Target, a DUF4130 domain-containing protein from Bacillota: MNSSVYFKYDGTFEGLMTAIFEKYGELEQIHIVCEKEQMNFLLTENFIKTDEEKAERVLRGLKKSFGVDFIRRVMYVFSTPFETKEDVIAKTVKGMFLYGKGFLFSDNETPTEFRRLSKRVGSENHSYKGLLRFRELEGGILFAEFKPENDILMFLATHFIRRLPKEKFVIADTARKKCVFYSDGQAEFMEIDSLSLKDSDSEEFFKEAWKKFYKTVAIDERRNEKLMISNMPKRYWEFLPERED

Starting design, a 67-residue minibinder: MLTPREQRRFARRFRRLLQRYRRRFGRRARTREGLKEIFELLLDDAKSVSEMIQTFFLFNFEFGVFD

A model of the two together, with the target as the first chain:
């Protein structure tokens, strides 16, 4: 009764979806934890290997039963640093399948936390759309840095790419040591641990990183591709050409 | 995770499907409800979890409807 059973996953969204699939029957009795956040070294060493097919089944089930707006909320809650976010997501999902869509808005502690976390992420993202401060580096490059509570860089970058398509900019999340570089329809997300981005004197670092990014962009401009998101580790996406009518 | 080649192939297919759905929906493609329907169709066309996730972000790039 007092023994907690922990299952580790690789920290990816797909990995969490896999965990929900594999451990669905036991979600109330276990804890799902990211393998990099080892808090209790003495517990069982259960590991859930990410399985794309199982993750897809969960996501399609969520879409069919609860719609895309719910999946967006799950992605928002996943971006929070809340220590037990995985369990909050998993138990909310299970409760919705067991008790129906209305479980999300019930008085139960779990969906209440889910809604609170989701709203917190959405509010923070919205606030930074208006509060993010850019300053100009040499060459007309706009630079902004911030320390968000939630992992919102990807969401925020999509807003600024859409709003500032003709600008050249860098946005840095200094809490997570990652950034996005954008120019001429091309964006690149980078983890910058190896580049010692810490502390206040990062402007020279970003000028050098920008030069590397720009060399890549200049080569690819010959291919008439609009937005290219480099496949550096932990990147998910590619951007469509902006030509609409 | 998609490779760069897979991402380019997906982006081309995504654009083609999006254009087809916008033509089918006509003026409804400019409404929030019509865009949501198109988004759901594009998610159904995704061939992997990675493509589903990218559909969320690529659609938000294009239209900014999910904030």
């Amino acid at each position: 009764m007092n023994s907690s059973v922990y299952f580790k996953y690789d920290g990816t969204f797909e990995g969490l979806m896999t965990a929900i699939f594999e451990k669905y029957g036991e979600l109330e009795q276990i804890h799902i934890v990211c393998e990099k956040e080892q808090m209790n070294f003495l517990l069982t060493e259960n590991f859930i290997k990410t399985d794309e097919e199982k993750a897809e089944r969960v996501l399609r089930g969520l879409k069919k039963s609860f719609g895309v707006d719910f999946i967006r909320r799950v992605m928002y809650v996943f971006s929070t640093p809340f220590e037990t976010k995985e369990d909050v997501i998993a138990k909310t999902v299970k409760g919705m399948f067991l008790y129906g869509k209305g479980f999300l808005f019930s008085d139960n502690e779990t969906p209440t936390e889910f809604r609170r976390l989701s709203k917190r992420v959405g509010s923070e993202n919205h606030s930074y759309k208006g509060l993010l401060r850019f300053r100009e580096l040499e060459g007309g490059i706009l630079f902004a840095e911030f320390k968000p509570e939630n992992d919102i860089l990807m969401f925020l970058a999509t807003h600024f790419i859409r709003r500032l398509p003709k600008e050249k900019f860098v946005i840095a999340d200094t809490a997570r040591k990652k950034c996005v570089f954008y120019s001429d329809g091309q964006a690149e997300f980078m983890e910058i641990d190896s580049l010692s981005l810490k502390d206040s004197d990062s402007e020279e670092f970003f000028k050098e990183a920008w030069k590397k990014f720009y060399k890549t962009v200049a080569i690819d401009e010959r291919r008439n591709e609009k937005l290219m998101i480099s496949n550096m580790p932990k990147r998910y996406w590619e951007f469509l050409p902006e030509r609409e009518d | 995770m998609l490779t760069p080649r897979e991402q380019r192939r997906f982006a081309r297919r995504f654009r083609r499907l999006l254009q087809r759905y916008r033509r089918r929906f006509g003026r409804r493609a400019r409404t929030r409800e019509g865009l949501k329907e198109i988004f759901e169709l594009l998610l159904d066309d995704a061939k992997s979890v990675s493509e589903m996730i990218q559909t969320f972000f690529l659609f938000n790039f294009e239209f900014g409807v999910f904030d």

The site was mostly helical, with hydrophobic target residues such as F13, L59, V68, I71, M75 and M154 alongside the basic R60, K63 and R72. The starting binder met it mainly through helices 2 and 3 and its C-terminal tail.

All structures and binding outcomes here were computed rather than measured. Each variant was built on and compared with the reference, meaning the best design up to that point.

## Variant 1: L2S/Q7H

Following L2S/Q7H, the binder was predicted to hold the target less tightly. Binder L2, in the N-terminal loop, and Q7, in helix 1, had only grazed target N231, yet the variant could not be placed reliably. Such light contacts did not explain the loss, and the starting design remained the reference.

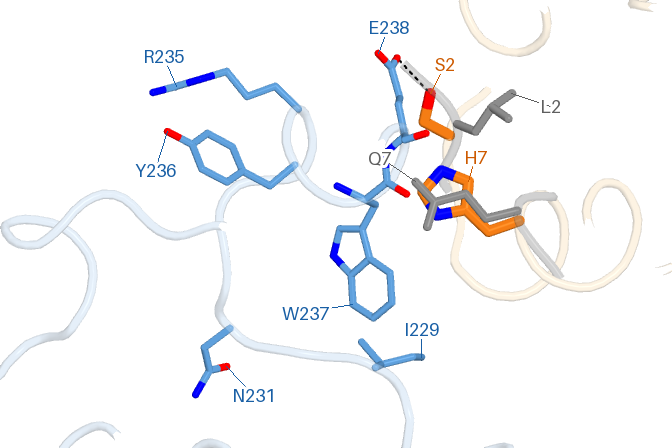
Binder swaps L2S/Q7H near target I229, N231 and Y236, with old side chains in gray, new ones in orange and target residues in blue. These views use one predicted model apiece and draw its polar contacts as dashes; the discussion ignores those that don't recur across predictions.

## Variant 2: Q7M/E40K/F57H

The Q7M/E40K/F57H variant underperformed the reference in modelled binding and had no dependable pose. Binder Q7 had been peripheral, but E40 in helix 2 had rested against target K63, and F57 in helix 3 against target M75, M154, F155 and T158. A lysine beside another lysine, or a polar histidine in a greasy patch, could each have hurt; the effects were not separated.

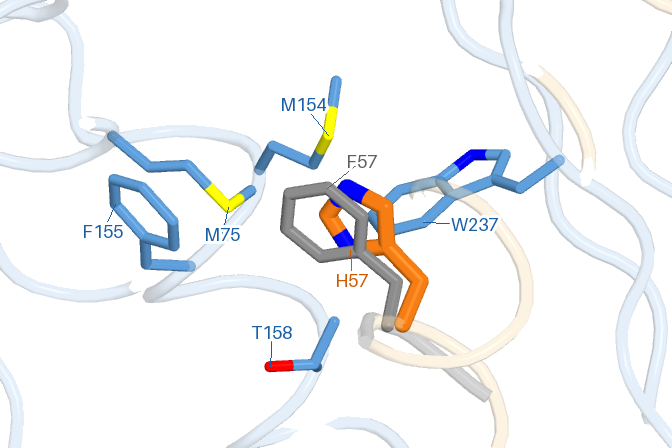
Binder F57H, overlaid on the earlier pose, with target M75, M154, F155 and T158.

## Variant 3: R8Y

In the presence of R8Y, predicted binding appeared diminished. Binder R8, in helix 1, had sat close to target R223, so tyrosine removed a potential repulsion. Even so, no clear binding mode emerged, a result the starting contacts did not account for.

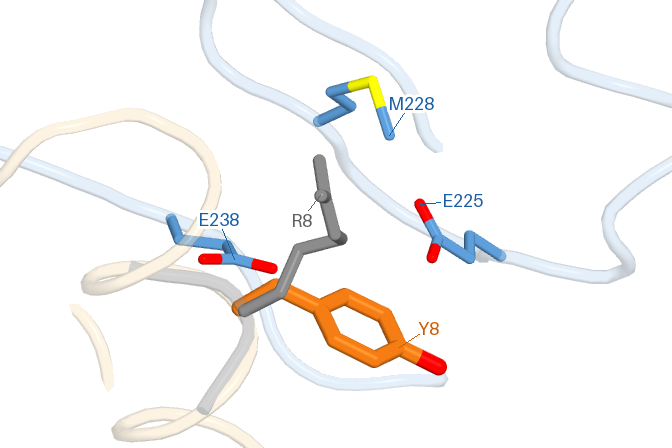
Binder R8Y, overlaid on the earlier pose, with target E225, M228 and E238.

## Variant 4: E40I

Under E40I, computed affinity went down, and the binder's placement became uncertain. Isoleucine could offer target K63 a nonpolar surface, but not the negative charge of binder E40. An acidic side chain probably suited that lysine better, which also fitted variant 2.

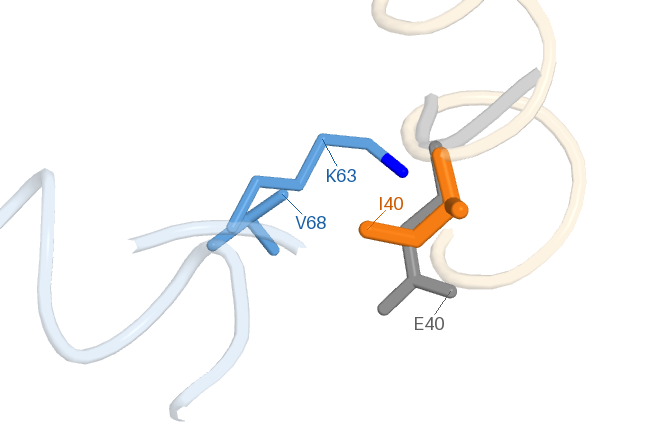
Binder E40I, overlaid on the earlier pose, with target K63 and V68.

## Variant 5: F57V/F63Q/F66E

The F57V/F63Q/F66E swaps sharply reduced predicted affinity and left no trustworthy pose. Binder F57 had covered the patch around target M154, binder F63 had brushed target R162, and F66 in the binder's tail had lain against target V68 and R72. Losing three aromatic rings plausibly removed too much hydrophobic surface, though no one swap could be blamed.

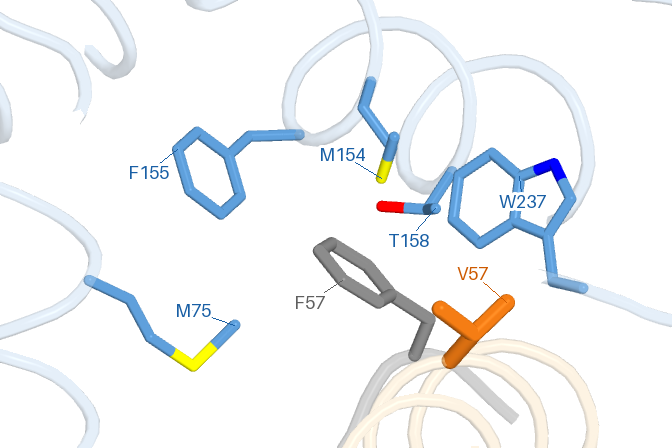
Binder F57V, overlaid on the earlier pose, with target M75, M154, F155 and T158.

## Variant 6: F39D/E40F

Following F39D/E40F, the binder was expected to bind far less tightly, and its position was unresolved. In helix 2, binder F39 had met target V68 and binder E40 had met target K63. The swaps put an acid by the valine and a ring by the lysine, probably mismatching both.

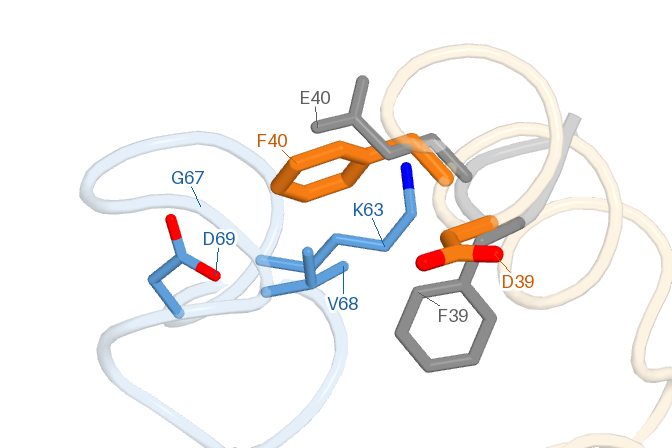
Binder F39D/E40F, overlaid on the earlier pose, with target K63, V68 and D69.

## Variant 7: A11G/F56H

The A11G/F56H variant fell far short of the reference in modelled binding, with no convincing pose. Binder F56, in helix 3, had nestled among target I71, R72 and M75, where histidine would be smaller and more polar. Binder A11 had no lasting target contact, but glycine could have destabilized helix 1, so either swap may have contributed.

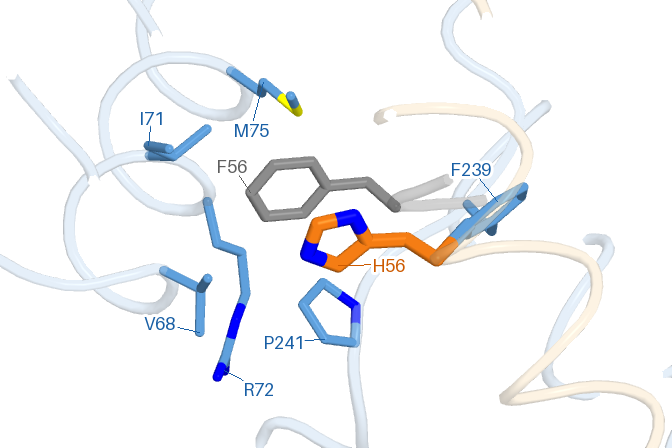
Binder F56H with target V68, I71, R72 and M75.

## Variant 8: D44S

With D44S present, predicted binding appeared greatly diminished. Binder D44, in helix 2, had formed a salt bridge with target K63 that neutral serine could not replace, and the variant had no reliable placement. This single swap suggested that the charge pair was an important anchor. The starting design was still the reference.

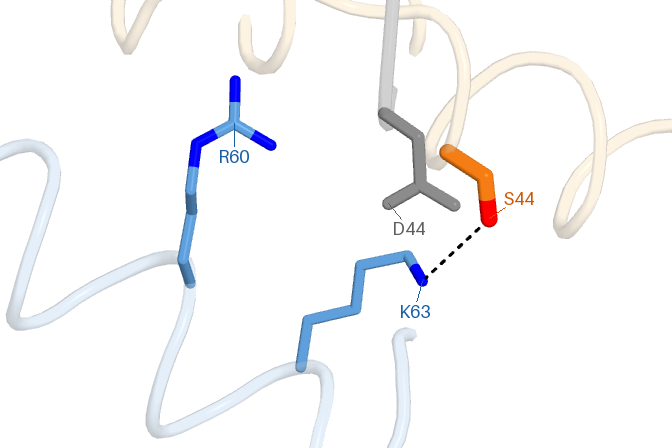
Binder D44S with target R60 and K63.

## Variant 9: M52W

Under M52W, computed affinity went up substantially, and this variant became the reference. Binder M52, in helix 3, had lain against target L59 and R60; tryptophan kept both and also reached target K63. Its broad ring probably covered the leucine and the aliphatic stems of the basic residues more fully.

The binder also shifted. Its R8 gained a hydrogen bond to target T216, its R15 gained one to the backbone of target G185, and its V49 traded packing against target E52 for target F13. Binder K36 lost its salt bridge with target D69, and binder L43 its backbone hydrogen bond with target R60. Some of the gain may have come from this rearrangement.

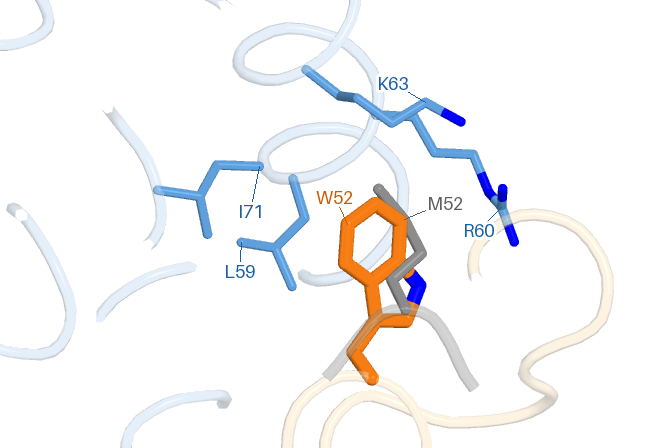
Binder M52W with target L59, R60, K63 and I71.

## Variant 10: F39T/V49L

The F39T/V49L swaps greatly reduced predicted affinity and were dropped. Binder V49, at the start of helix 3, had fitted among target F13, E14, A55 and L59, where leucine may have been too bulky. Threonine at binder position 39 also offered target V68 less surface than phenylalanine had. The variant gave no dependable pose to distinguish these explanations.

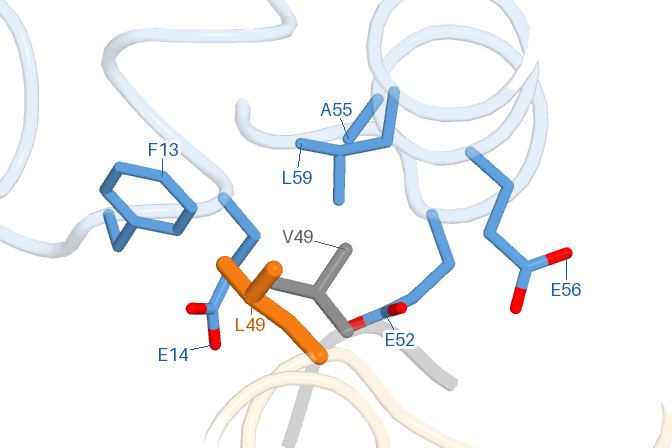
Binder V49L, overlaid on the earlier pose, with target F13, E14, A55 and L59.

## Variant 11: K47R/I53F/F61A

Following K47R/I53F/F61A, the binder was predicted to bind more tightly, and all three swaps entered the reference. Binder loop residue 47 only skimmed target E56, before and after. In helix 3, binder F53 kept the isoleucine's contacts with target F13 and M154 and added M75. Binder A61 sat against target T158 and I161, whereas F61 had touched target I161, Y182 and G185 and made a backbone hydrogen bond with R162.

Elsewhere, binder K36 regained its bridge to target D69, binder W52 reached target I71, and binder R8 lost its hydrogen bond to target T216. The small alanine may have let helix 3 settle better, but it was not tested alone.

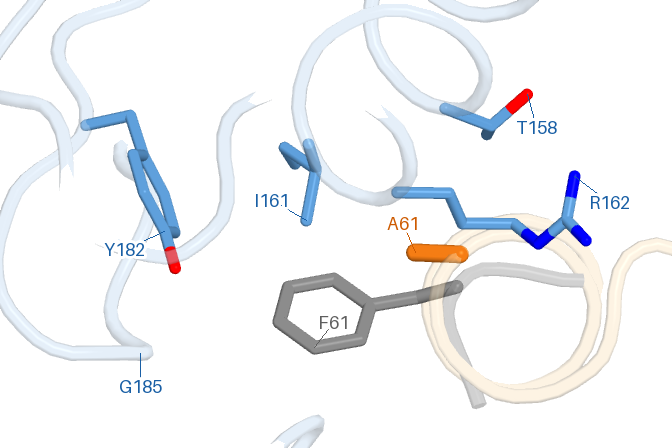
Binder F61A with target T158, I161, R162, Y182 and G185.

## Variant 12: A61T/E62F

The A61T/E62F variant's modelled binding underperformed the reference by a wide margin. Binder T61 kept target I161 but lost T158. Binder E62 had lightly touched target R162, M228 and I229, while F62 leaned on target Y236 and L240. The pose moved, separating binder Q7 from target F189 and binder R8 from target E188. The new aromatic contacts apparently did not make up for these losses.

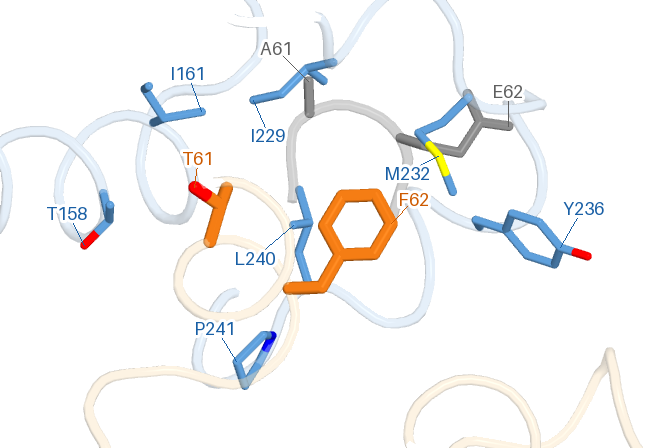
Binder A61T/E62F, with the old binder overlaid on the new pose, near target T158, I161, Y236 and L240.

## Variant 13: P4R

In the presence of P4R, computed binding appeared diminished. Binder P4, in helix 1, had made only glancing contact with target E188, F189 and M190. Arginine formed a salt bridge with target E188, rested on T216 and hydrogen-bonded to S230. However, the pose shifted, and binder Q7 and R8 again lost their contacts with the target strand at E188 and F189. Those were probably worth more than the new ones.

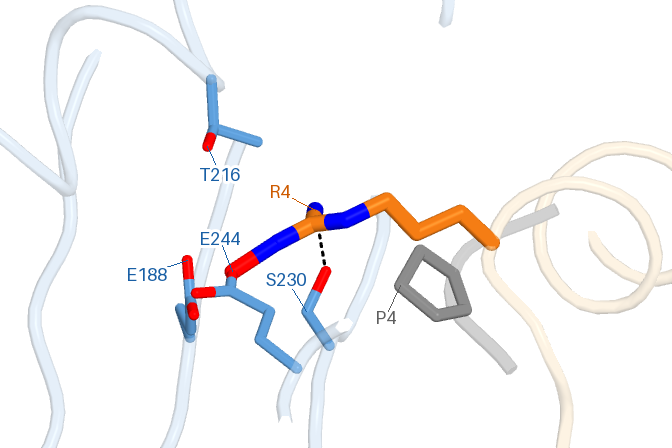
Binder P4R, with the old binder overlaid on the new pose, near target E188, T216 and S230.

## Variant 14: F66S

Under F66S, predicted affinity held about steady, and the reference was kept. Binder F66 had covered target V68 and R72, whereas serine made no persistent contact. The bridge from binder K36 to target D69 also disappeared, so neither interaction seemed essential in this background.

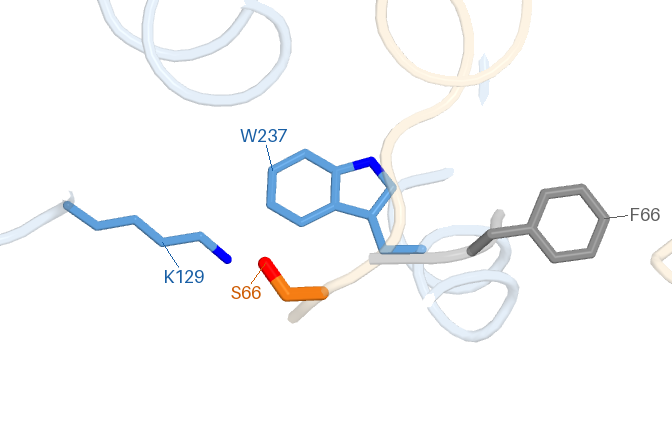
Binder F66S, with the old binder overlaid on the new pose, shown with target K129 and W237.

## Variant 15: K36I/F53I

The K36I/F53I swaps enhanced predicted affinity and were carried forward. In helix 2, binder position 36 exchanged its salt bridge with target D69 for a faint contact with target V68. Binder position 53 returned to isoleucine, keeping target F13 and M154 but giving up M75. The contacts did not explain the gain, and neither swap was isolated.

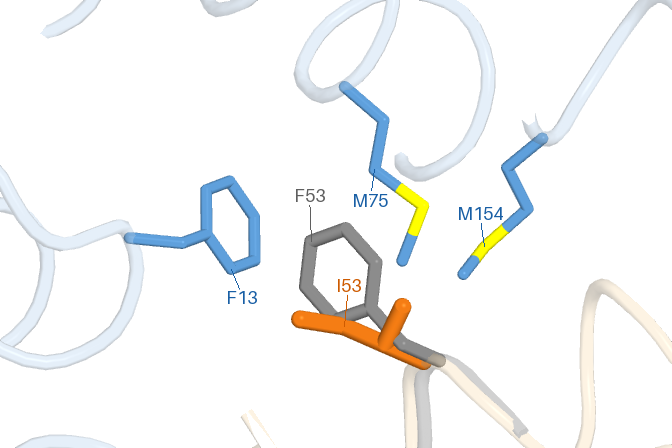
Binder F53I with target F13, M75 and M154.

## The best design

Variant 15 ranked highest, with predicted binding far better than that of the starting design, from which it differed by K36I/K47R/M52W/F61A.

Final sequence: MLTPREQRRFARRFRRLLQRYRRRFGRRARTREGLIEIFELLLDDARSVSEWIQTFFLFNAEFGVFD

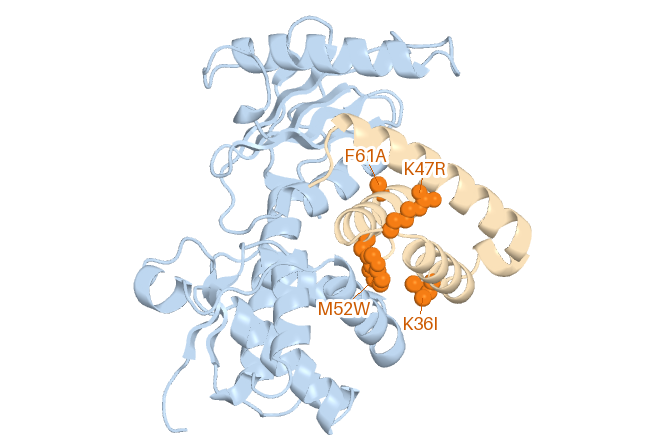
The whole final complex, with the target in pale blue, the binder in pale orange and the K36I/K47R/M52W/F61A side chains as orange spheres.

## What the predictions favored

The predictions favored a hydrophobic face on binder helix 3, with each side chain sized to its place. Binder W52, against target L59, R60, K63 and I71, was the best-supported gain. Beside it were a compact V49 and aliphatic I53 at target F13, aromatic F56 at target I71 and M75, and aromatic F57 at target M154 and I161. Binder N60 hydrogen-bonded to target T158, and a small A61 lay against it. Support for these neighbors came from contacts or combined swaps only.

On helix 2, the predictions favored acidic binder E40 and especially D44 beside target K63, with binder F39 against target V68. On helix 1, the final model used polar side chains: binder Q7 and R15 bonded to the target backbone at F189 and G185, and binder R8 paired with target E188 and D220. Binder K36 and F66 appeared dispensable in the later designs.

The changes to avoid, by these predictions, were removing the acids near target K63, putting polar residues at binder positions 39, 56 or 57, and adding peripheral contacts at the cost of helix 1's hold on the target strand.